# Minibinder variants against a putative bacterial acetyltransferase

A tryptophan stands out on the strands that form this binding site, in a putative acetyltransferase from bacteria. Leucines, a phenylalanine and several charged residues share the surface with it.

Target sequence: MSSHQMPVLRITKREELECICELEQGEMRMFVIPYSLQKHQVEFAKPDVIYKSIWWNEELIGFFILVLDPDGQSVEFRRIIVSKPEQGLGTIVVRSVDNICSSELGRSRVWLDVFESNERARHVYEKCGYQLFGETQHEGRNLFLYEKTVQQS

Starting binder, 89 residues: MRKKRRLNKREKMLKEAIKYHIRQYSKKVERDEDEERVAEYRRDIEILREVLEVLERYGIRRAKRRIRRLIRRGGLSEELIKIFEHLVK

Folding the sequences together gives this model.
């Protein structure tokens, strides 16, 4: 398989935040409330907040945000946007988070929240080995809490 | 030394939902500069912690009873009422 068929995950550069804002304004906004550019800039500057940019065929097609939890063991998988979902790239990226959390961040657990109505994302997370560990609501919509243990060595 | 009670699956799920909301309110406390809103968020955190303690010490039935009493007493924020109404189902 050639390298142009796999996404490349890079540390986000500050100048990419404008494009990241534009990616959030797409069709995925029914499941994600877009951040303003100022909000992204504030979050990007925090030492416990990690932005990764998703590149495919030399095009910036998405990003994700990981947050280091104060417990020293967990990472919050806060946000993911992939602008080309029909290529199966979302699953590839979600699986790559395992290695980032264990190898780069030294963490053993990843967790996330997702609206019950976001069936596509839930399917991807469950296929990637995430398991339901809690349920609640946000603004009257049912919210699921998923987690996955990732191996450290 | 007090002996810790093990939580069953339903209790663990409720515990995690409560902890999630404490985390969300804590983020609001850190971000917001309006003193009145911050005081409200801190009060909501304290109420959530009260319920969590009842859950851990006395179990899910006592925790839900406490939630229902808190709703009936009044004075809760609209957001916390919605959360609690969901959690007692």
């Amino acid at each position: 398989m050639s390298s142009h068929q796999m996404p490349v995950l890079r540390i986000t550069k500050r100048e990419e935040l404008e494009c990241i804002c534009e990616l959030e304004q797409g069709e995925m906004r029914m499941f994600v409330i877009p951040y303003s550019l100022q909000k992204h800039q504030v979050e990007f500057a925090k030492p416990d907040v990690i932005y990764k940019s998703i590149w495919w065929n030399e095009e910036l097609i998405g990003f994700f945000i990981l947050v280091l939890d104060p417990d020293g063991q967990s990472v919050e998988f806060r946000r993911i946007i992939v602008s080309k979902p029909e290529q199966g790239l979302g699953t590839i990226v979600v699986r790559s988070v395992d290695n980032i959390c264990s190898s780069e961040l030294g963490r053993s657990r990843v967790w996330l929240d997702v609206f019950e109505s976001n069936e596509r994302a839930r399917h991807v997370y469950e296929k990637c080995g995430y398991q339901l560990f809690g349920e609640t609501q946000h603004e009257g919509r049912n919210l699921f809490l998923y987690e996955k243990t990732v191996q450290q060595s | 030394m007090r002996k810790k009670r093990r939580l069953n699956k339903r209790e663990k799920m409720l515990k995690e939902a409560i902890k999630y909301h404490i985390r969300q309110y804590s983020k609001k406390v850190e971000r917001d500069e309006d003193e009145e809103r911050v005081a409200e968020y801190r009060r909501d955190i304290e109420i959530l912690r009260e319920v969590l303690e009842v859950l851990e010490r006395y179990g899910i039935r006592r925790a839900k009873r406490r939630i229902r009493r808190l709703i009936r007493r009044g004075g809760l924020s609209e957001e916390l009422i919605k959360i609690f109404e969901h959690l007692v189902k």

Every structure and outcome here comes from a computer model, and none has been measured.

The binder lays helix 1 across the site, with M13 beside target F133, Y20 against target W111, and R23, K27 and R31 facing charged residues. Helix 4 brings H86 to target T136 and Q137. Each trial changes the binder and is compared with the working design, meaning the best variant so far.

## 1. A17T + K27A + I83S

Binder A17 grazes target E135 and T136, and I83 grazes target Q137. Binder K27 forms a salt bridge with target E76, near R78. Predicted affinity falls, and the model cannot place the variant reliably. Losing the salt bridge may contribute, though the changes cannot be separated.

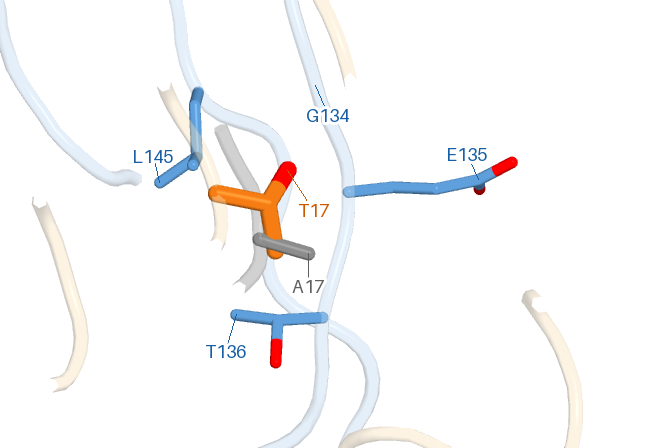
A17T beside target G134, E135, T136 and L145, with the old side chain gray, the new one orange and target residues blue. Only one of the repeated predictions is pictured each time, with dashes for its possible hydrogen bonds; the discussion ignores those that don't recur across predictions.

## 2. M13F + H21L + R23D

Binder M13 lies along target L132 to E135, H21 hydrogen-bonds to target T136, and R23 pairs with target D69 and E76 while touching W111. By the model, this variant is far less likely to bind. No dependable pose emerges. An aspartate facing acidic residues is one plausible cause, and the missing hydrogen bond is another.

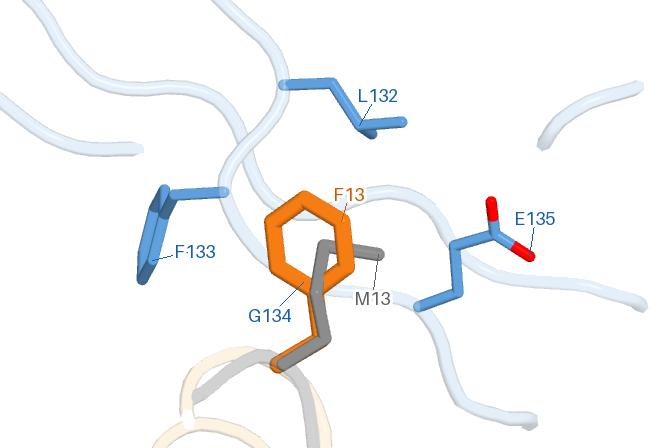
M13F overlaid on the working design's pose, with target L132, F133, G134 and E135.

## 3. M13S

Serine replaces the methionine resting on target L132, F133, G134 and E135. Predicted affinity drops steeply, leaving the binder's position uncertain. This lone change suggests that the strand needs nonpolar cover, which a short, polar side chain cannot supply.

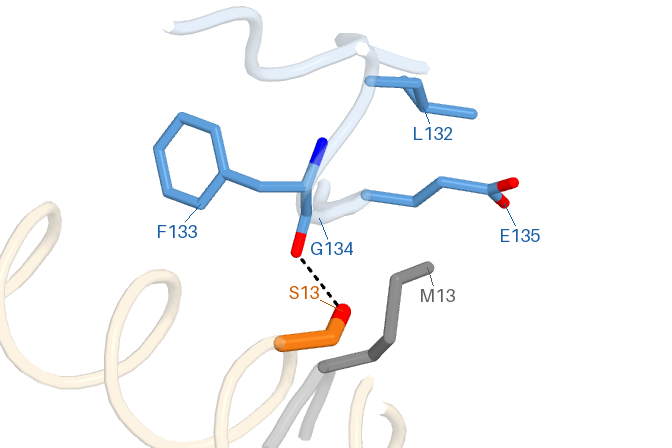
M13S next to target L132, F133, G134 and E135.

## 4. Y20A + R23K + R31K

Binder Y20 nestles among target W111, T136, L143 and L145 and hydrogen-bonds to D113. Binder R23 bridges to target D69 and E76, while R31 sits near target K39. The model rates binding far less likely and settles on no clear arrangement. Both lysines preserve charge, so removal of the aromatic ring is the leading suspect.

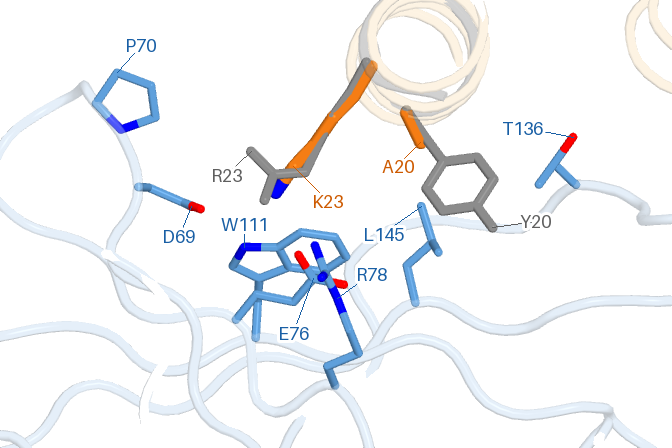
Y20A + R23K superimposed on the working design's pose, near target D69, E76, W111, T136 and L145.

## 5. E16G + H86N

On helix 1, E16 leans against target F133. On helix 4, H86 touches target T136 and Q137 and hydrogen-bonds to the T136 backbone. Predicted affinity rises sharply, and this becomes the working design.

G16 only brushes target F133 and L145, and N86 retains contact with Q137 but lacks the hydrogen bond. These sparser contacts do not explain the gain. Perhaps removing a carboxylate from beside a nonpolar surface lets helix 1 settle more comfortably.

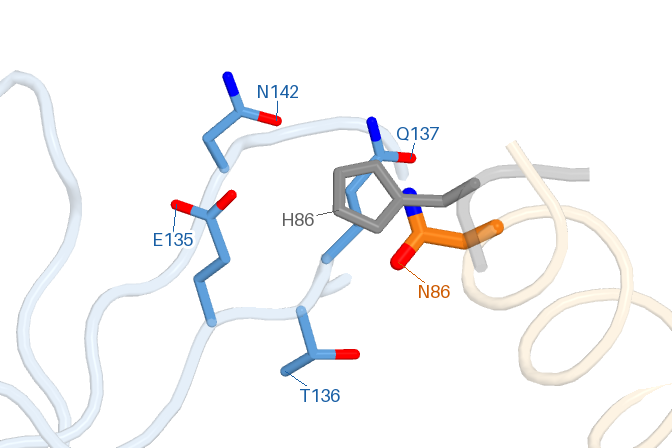
H86N with target E135, T136, Q137 and N142.

## 6. G16I + A17W + N86H

Binder G16 skims target F133 and L145, A17 skims target G134 to T136 and L145, and N86 rests on target Q137. The result is a large fall in predicted affinity, with no trustworthy pose. Positions 16 and 17 face the strands closely, so isoleucine and tryptophan may prop the helix away.

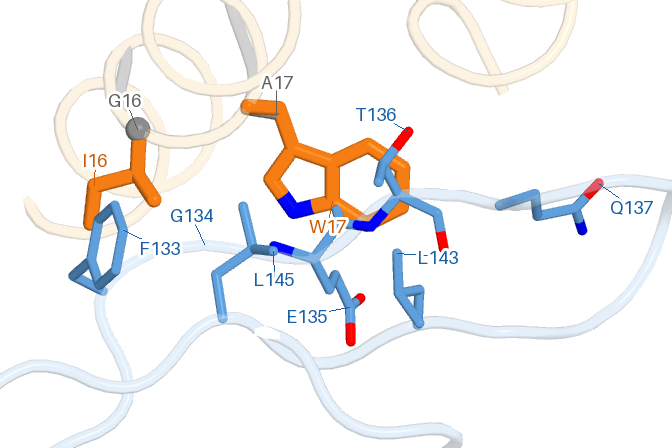
G16I + A17W laid onto the working design's pose, beside target F133 to Q137, L143 and L145.

## 7. G16I + A17F + K27Y

The same small residues, lightly touching the target's strands, are enlarged, and tyrosine replaces the lysine paired with target E76. Binding becomes much less likely by the model, which finds no convincing placement. Crowding at 16 and 17 could again be responsible, compounded by loss of the salt bridge.

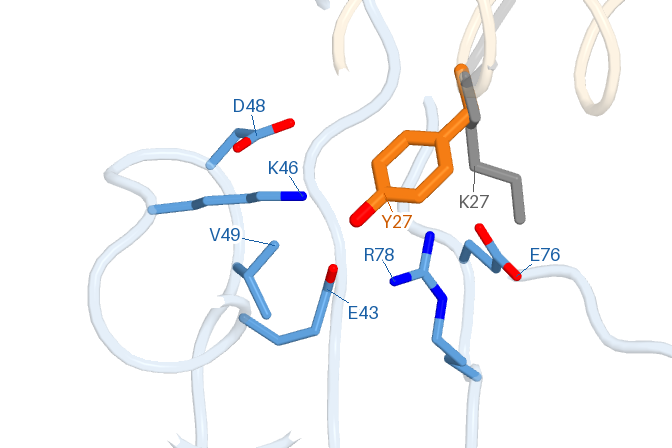
K27Y overlaid on the working design's pose, near target E43, K46, E76 and R78.

## 8. K12R + M13K + G16R

Binder K12 and G16 make glancing contact with target F133, while M13 covers the strand around it. Predicted affinity falls a long way, and the new contacts cannot be read with confidence. Charged side chains at 13 and 16 probably suit this largely nonpolar patch poorly.

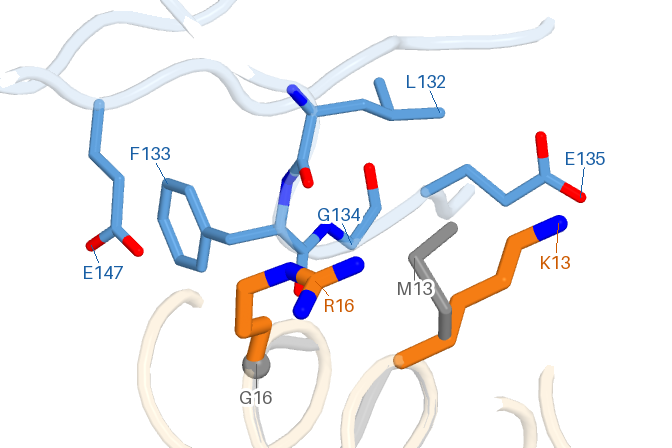
M13K + G16R placed on the working design's pose, with target L132 to E135 and E147.

## 9. H21S

Binder H21 lies against target T136 and hydrogen-bonds to it. With serine there, the design is far less likely to bind, by the model, and its pose is unresolved. Serine can also form hydrogen bonds, but it presumably lacks the reach and packing surface of the histidine ring.

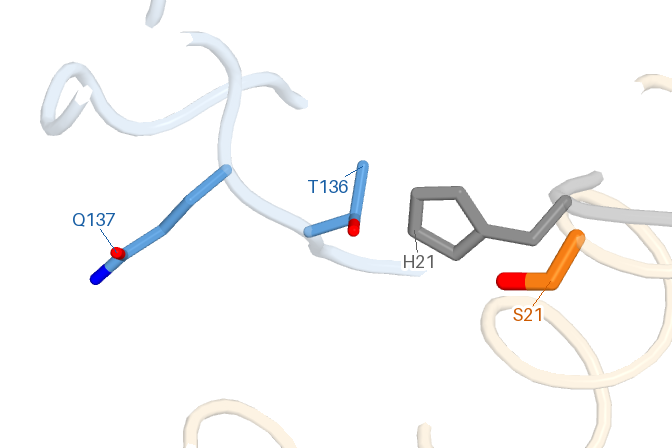
H21S beside target T136 and Q137.

## 10. R23K + K27L

In the working design, R23 pairs with target D69 and touches W111, while K27 pairs with target E76. Both lie near the positive target R78. Predicted affinity falls.

K23 bridges to target D69 and E76 and still touches W111, whereas L27 merely grazes target R78. Since position 23 keeps its partners, the loss of charge at 27 seems the likelier cause.

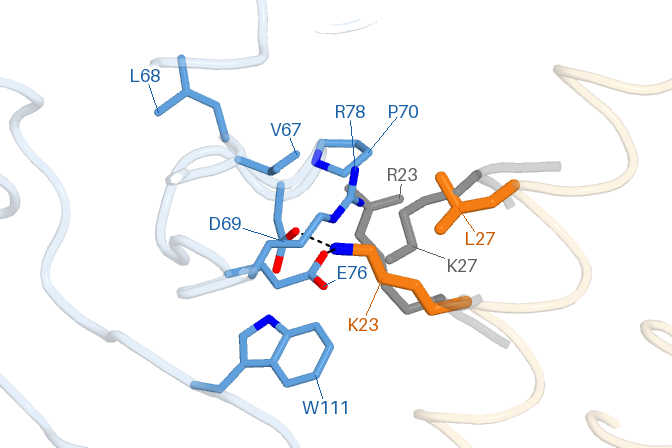
R23K + K27L among target D69, P70, E76, R78 and W111.

## 11. G16Y + R31W + N86K

Binder G16 just reaches target F133 and L145, R31 just reaches target K46, and N86 sits against target Q137. The model makes binding much less likely and offers no reliable complex. Tyrosine may be too bulky for position 16, although either other change could share the blame.

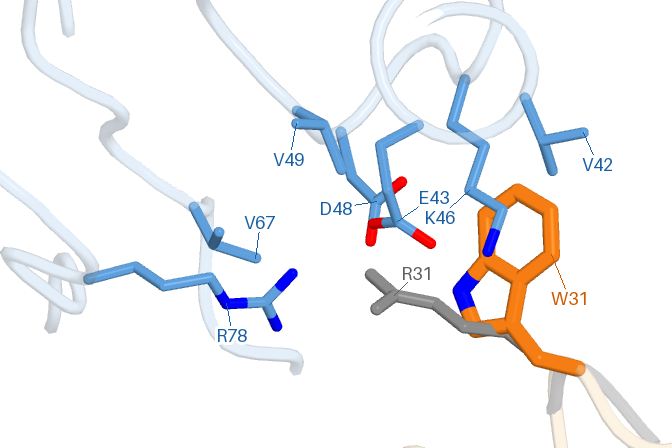
R31W superimposed on the working design's pose, near target E43, K46, V67 and R78.

## 12. R31D

This change reverses the charge of a binder arginine that has only marginal contact with target K46. Predicted affinity climbs strongly, and R31D joins the working design.

D31 forms salt bridges with target K39 and K46. Attraction to these lysines, in place of a like charge, apparently outweighs the cost of approaching target E43.

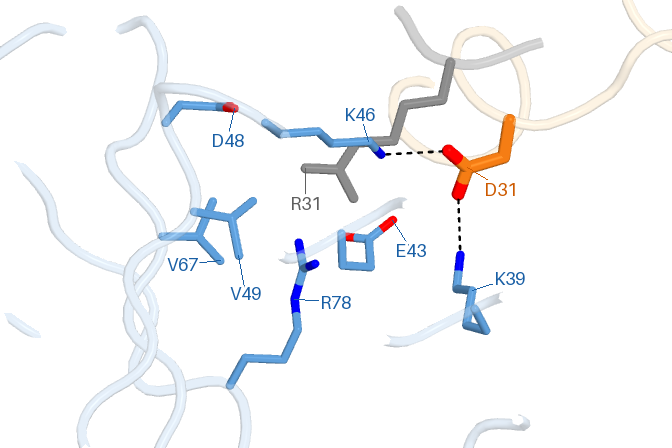
R31D with target K39, E43, K46 and neighbouring residues.

## 13. K27R + I81R + N86H

Binder K27 pairs with target E76 and lies against R78. Binder I81 has no consistent target contact, and N86 touches target Q137. By the model, binding is more likely, so all three changes are carried forward.

R27 keeps the lysine's partners, R81 makes no steady contact, and H86 regains its packing and backbone hydrogen bond at target T136. Elsewhere, binder R23 moves away from target R78, M13 loses target E135, and D31 loses target K39. The restored hydrogen bond may help, but no change is isolated. Histidine's return also suggests that E16G drove the gain in trial 5.

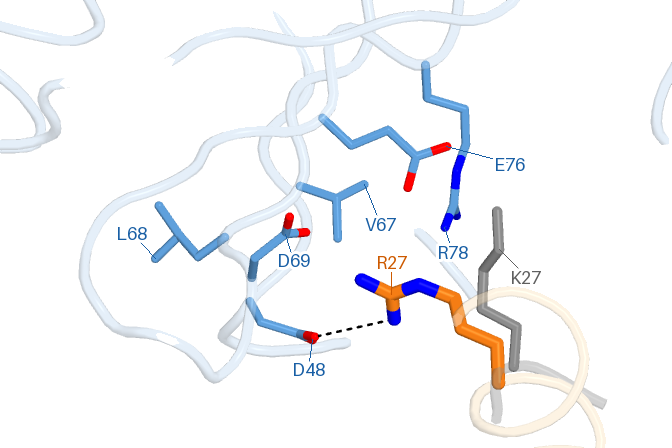
K27R beside target V67, D69, E76 and R78.

## 14. H86F

Phenylalanine replaces the histidine that contacts target Q137 and hydrogen-bonds to the T136 backbone. Predicted affinity holds about level, and the working design keeps H86. F86 spreads over target E135, T136 and Q137, so broader packing may compensate for the hydrogen bond.

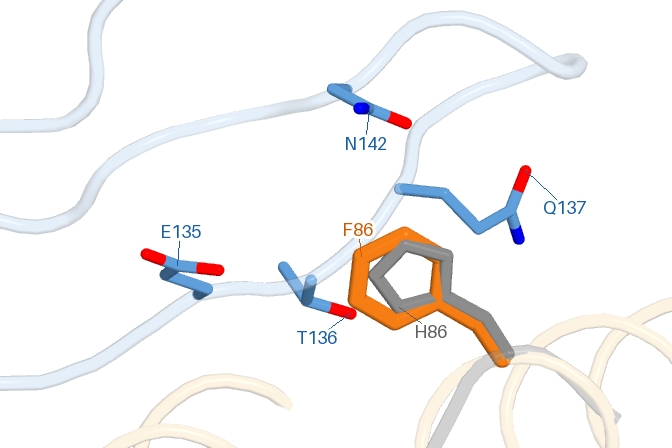
H86F against target E135, T136, Q137 and N142.

## 15. Y20K + H21Q + R23N

Binder Y20 occupies the patch around target W111, H21 bonds to target T136, and R23 pairs with target D69 beside P70. Predicted affinity falls heavily.

K20 gains a salt bridge with target D113 and touches W111 and L145, but gives up T136 and L143. Binder Q21 has no lasting contact, and N23 only faint ones. Binder R27 picks up target D69, yet the new charge pairs seem a poor exchange for the lost ring packing and hydrogen bonds.

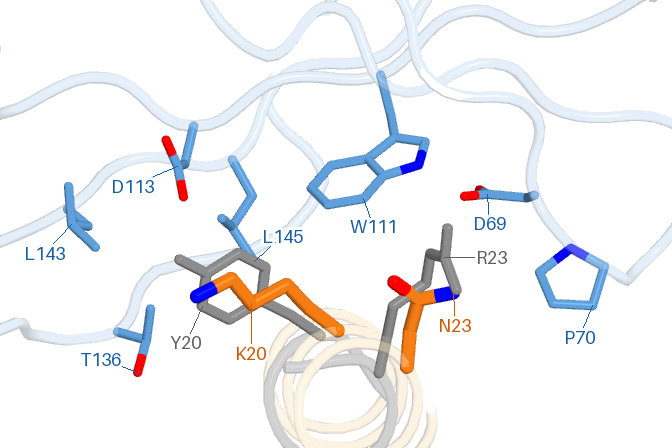
Y20K + R23N among target D69, P70, W111, D113 and L145.

## 16. Y20F + R23L

These changes remove the hydroxyl bonded to target D113 and the charge paired with target D69. The model finds binding about as likely as before, and the working design stands.

F20 preserves the tyrosine's packing, L23 rests on target P70 and W111, and binder R27 takes over the salt bridge to D69. The ring therefore seems more important than its hydroxyl, and position 23 can apparently go uncharged when a neighbour compensates.

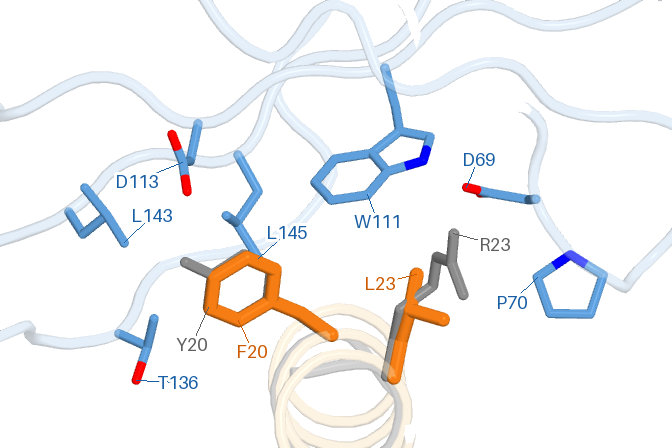
Y20F + R23L with target D69, P70, W111, D113, L143 and L145.

## 17. G16D + D31E + L87F

Binder G16 brushes target F133 and L145, D31 pairs with target K46 near E43, and L87 on helix 4 grazes target E135 and T136. Predicted affinity declines.

D16 presses on target F133, E31 bridges to target K39 and K46 while staying near E43, and F87 remains peripheral. Binder M13 regains target E135, and R23 approaches target E76 and R78. Despite the added contacts, putting an acid back against F133 may be costly.

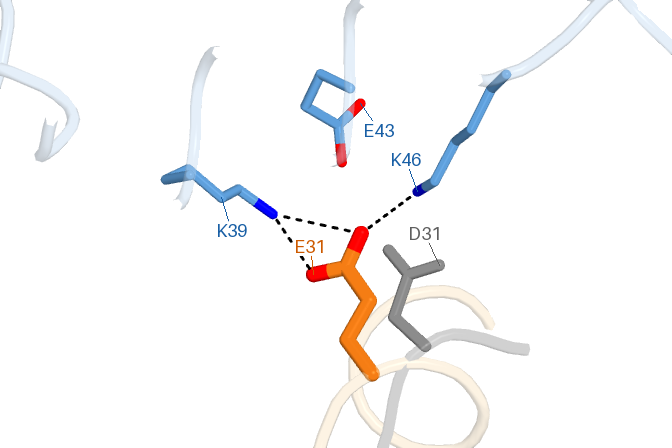
D31E with target K39, E43 and K46.

## 18. I83F

Binder I83, on helix 4, has slight contact with target T136 and Q137. With phenylalanine, binding is less likely by the model, and the change is not kept.

F83 only grazes T136. Binder H86 shifts its hydrogen bond from the target T136 backbone to Q137, and H21 stops packing against T136, although M13 gains target E135. The larger ring seems to unsettle its neighbours while adding little itself.

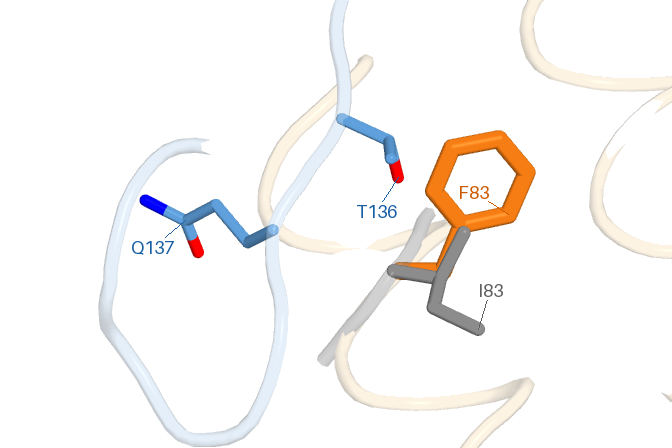
I83F near target T136 and Q137.

## The best design and what the target favors

The best design comes from trial 13 and carries E16G + K27R + R31D + I81R. Its predicted affinity is far above that of the start, and its interface is modelled with confidence.

Final sequence: MRKKRRLNKREKMLKGAIKYHIRQYSRKVEDDEDEERVAEYRRDIEILREVLEVLERYGIRRAKRRIRRLIRRGGLSEELRKIFEHLVK

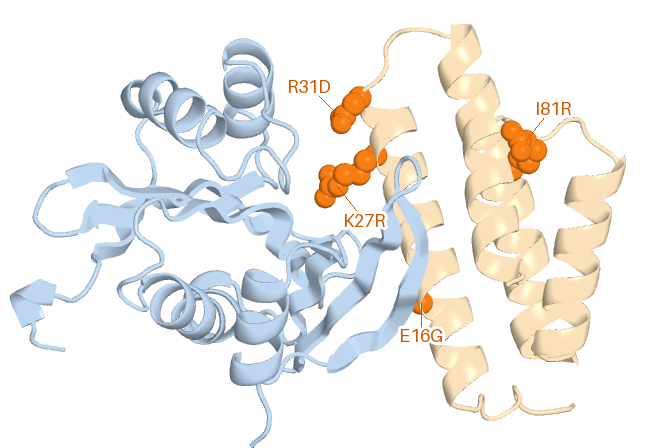
The whole final complex, with the target pale blue, the binder pale orange and side chains that differ from the start as orange spheres.

The predictions favor an interface carried by binder positions 13, 20 and 21. Methionine at 13 covers target L132 to G134, an aromatic ring at 20 meets target W111, L143 and L145, and histidine at 21 engages target T136. Between them, glycine at 16 and alanine at 17 fare best, though that evidence comes from combined changes.

Further along helix 1, the model prefers a positive residue at 27 for target E76 and aspartate at 31 for target K46. Position 23 accepts arginine, or leucine when accompanied by F20. On helix 4, either histidine or phenylalanine suits position 86.

The predictions argue against serine at 13 or 21, loss of the ring at 20, bulk or charge at 16, large residues at 17, a positive charge at 31 and phenylalanine at 83.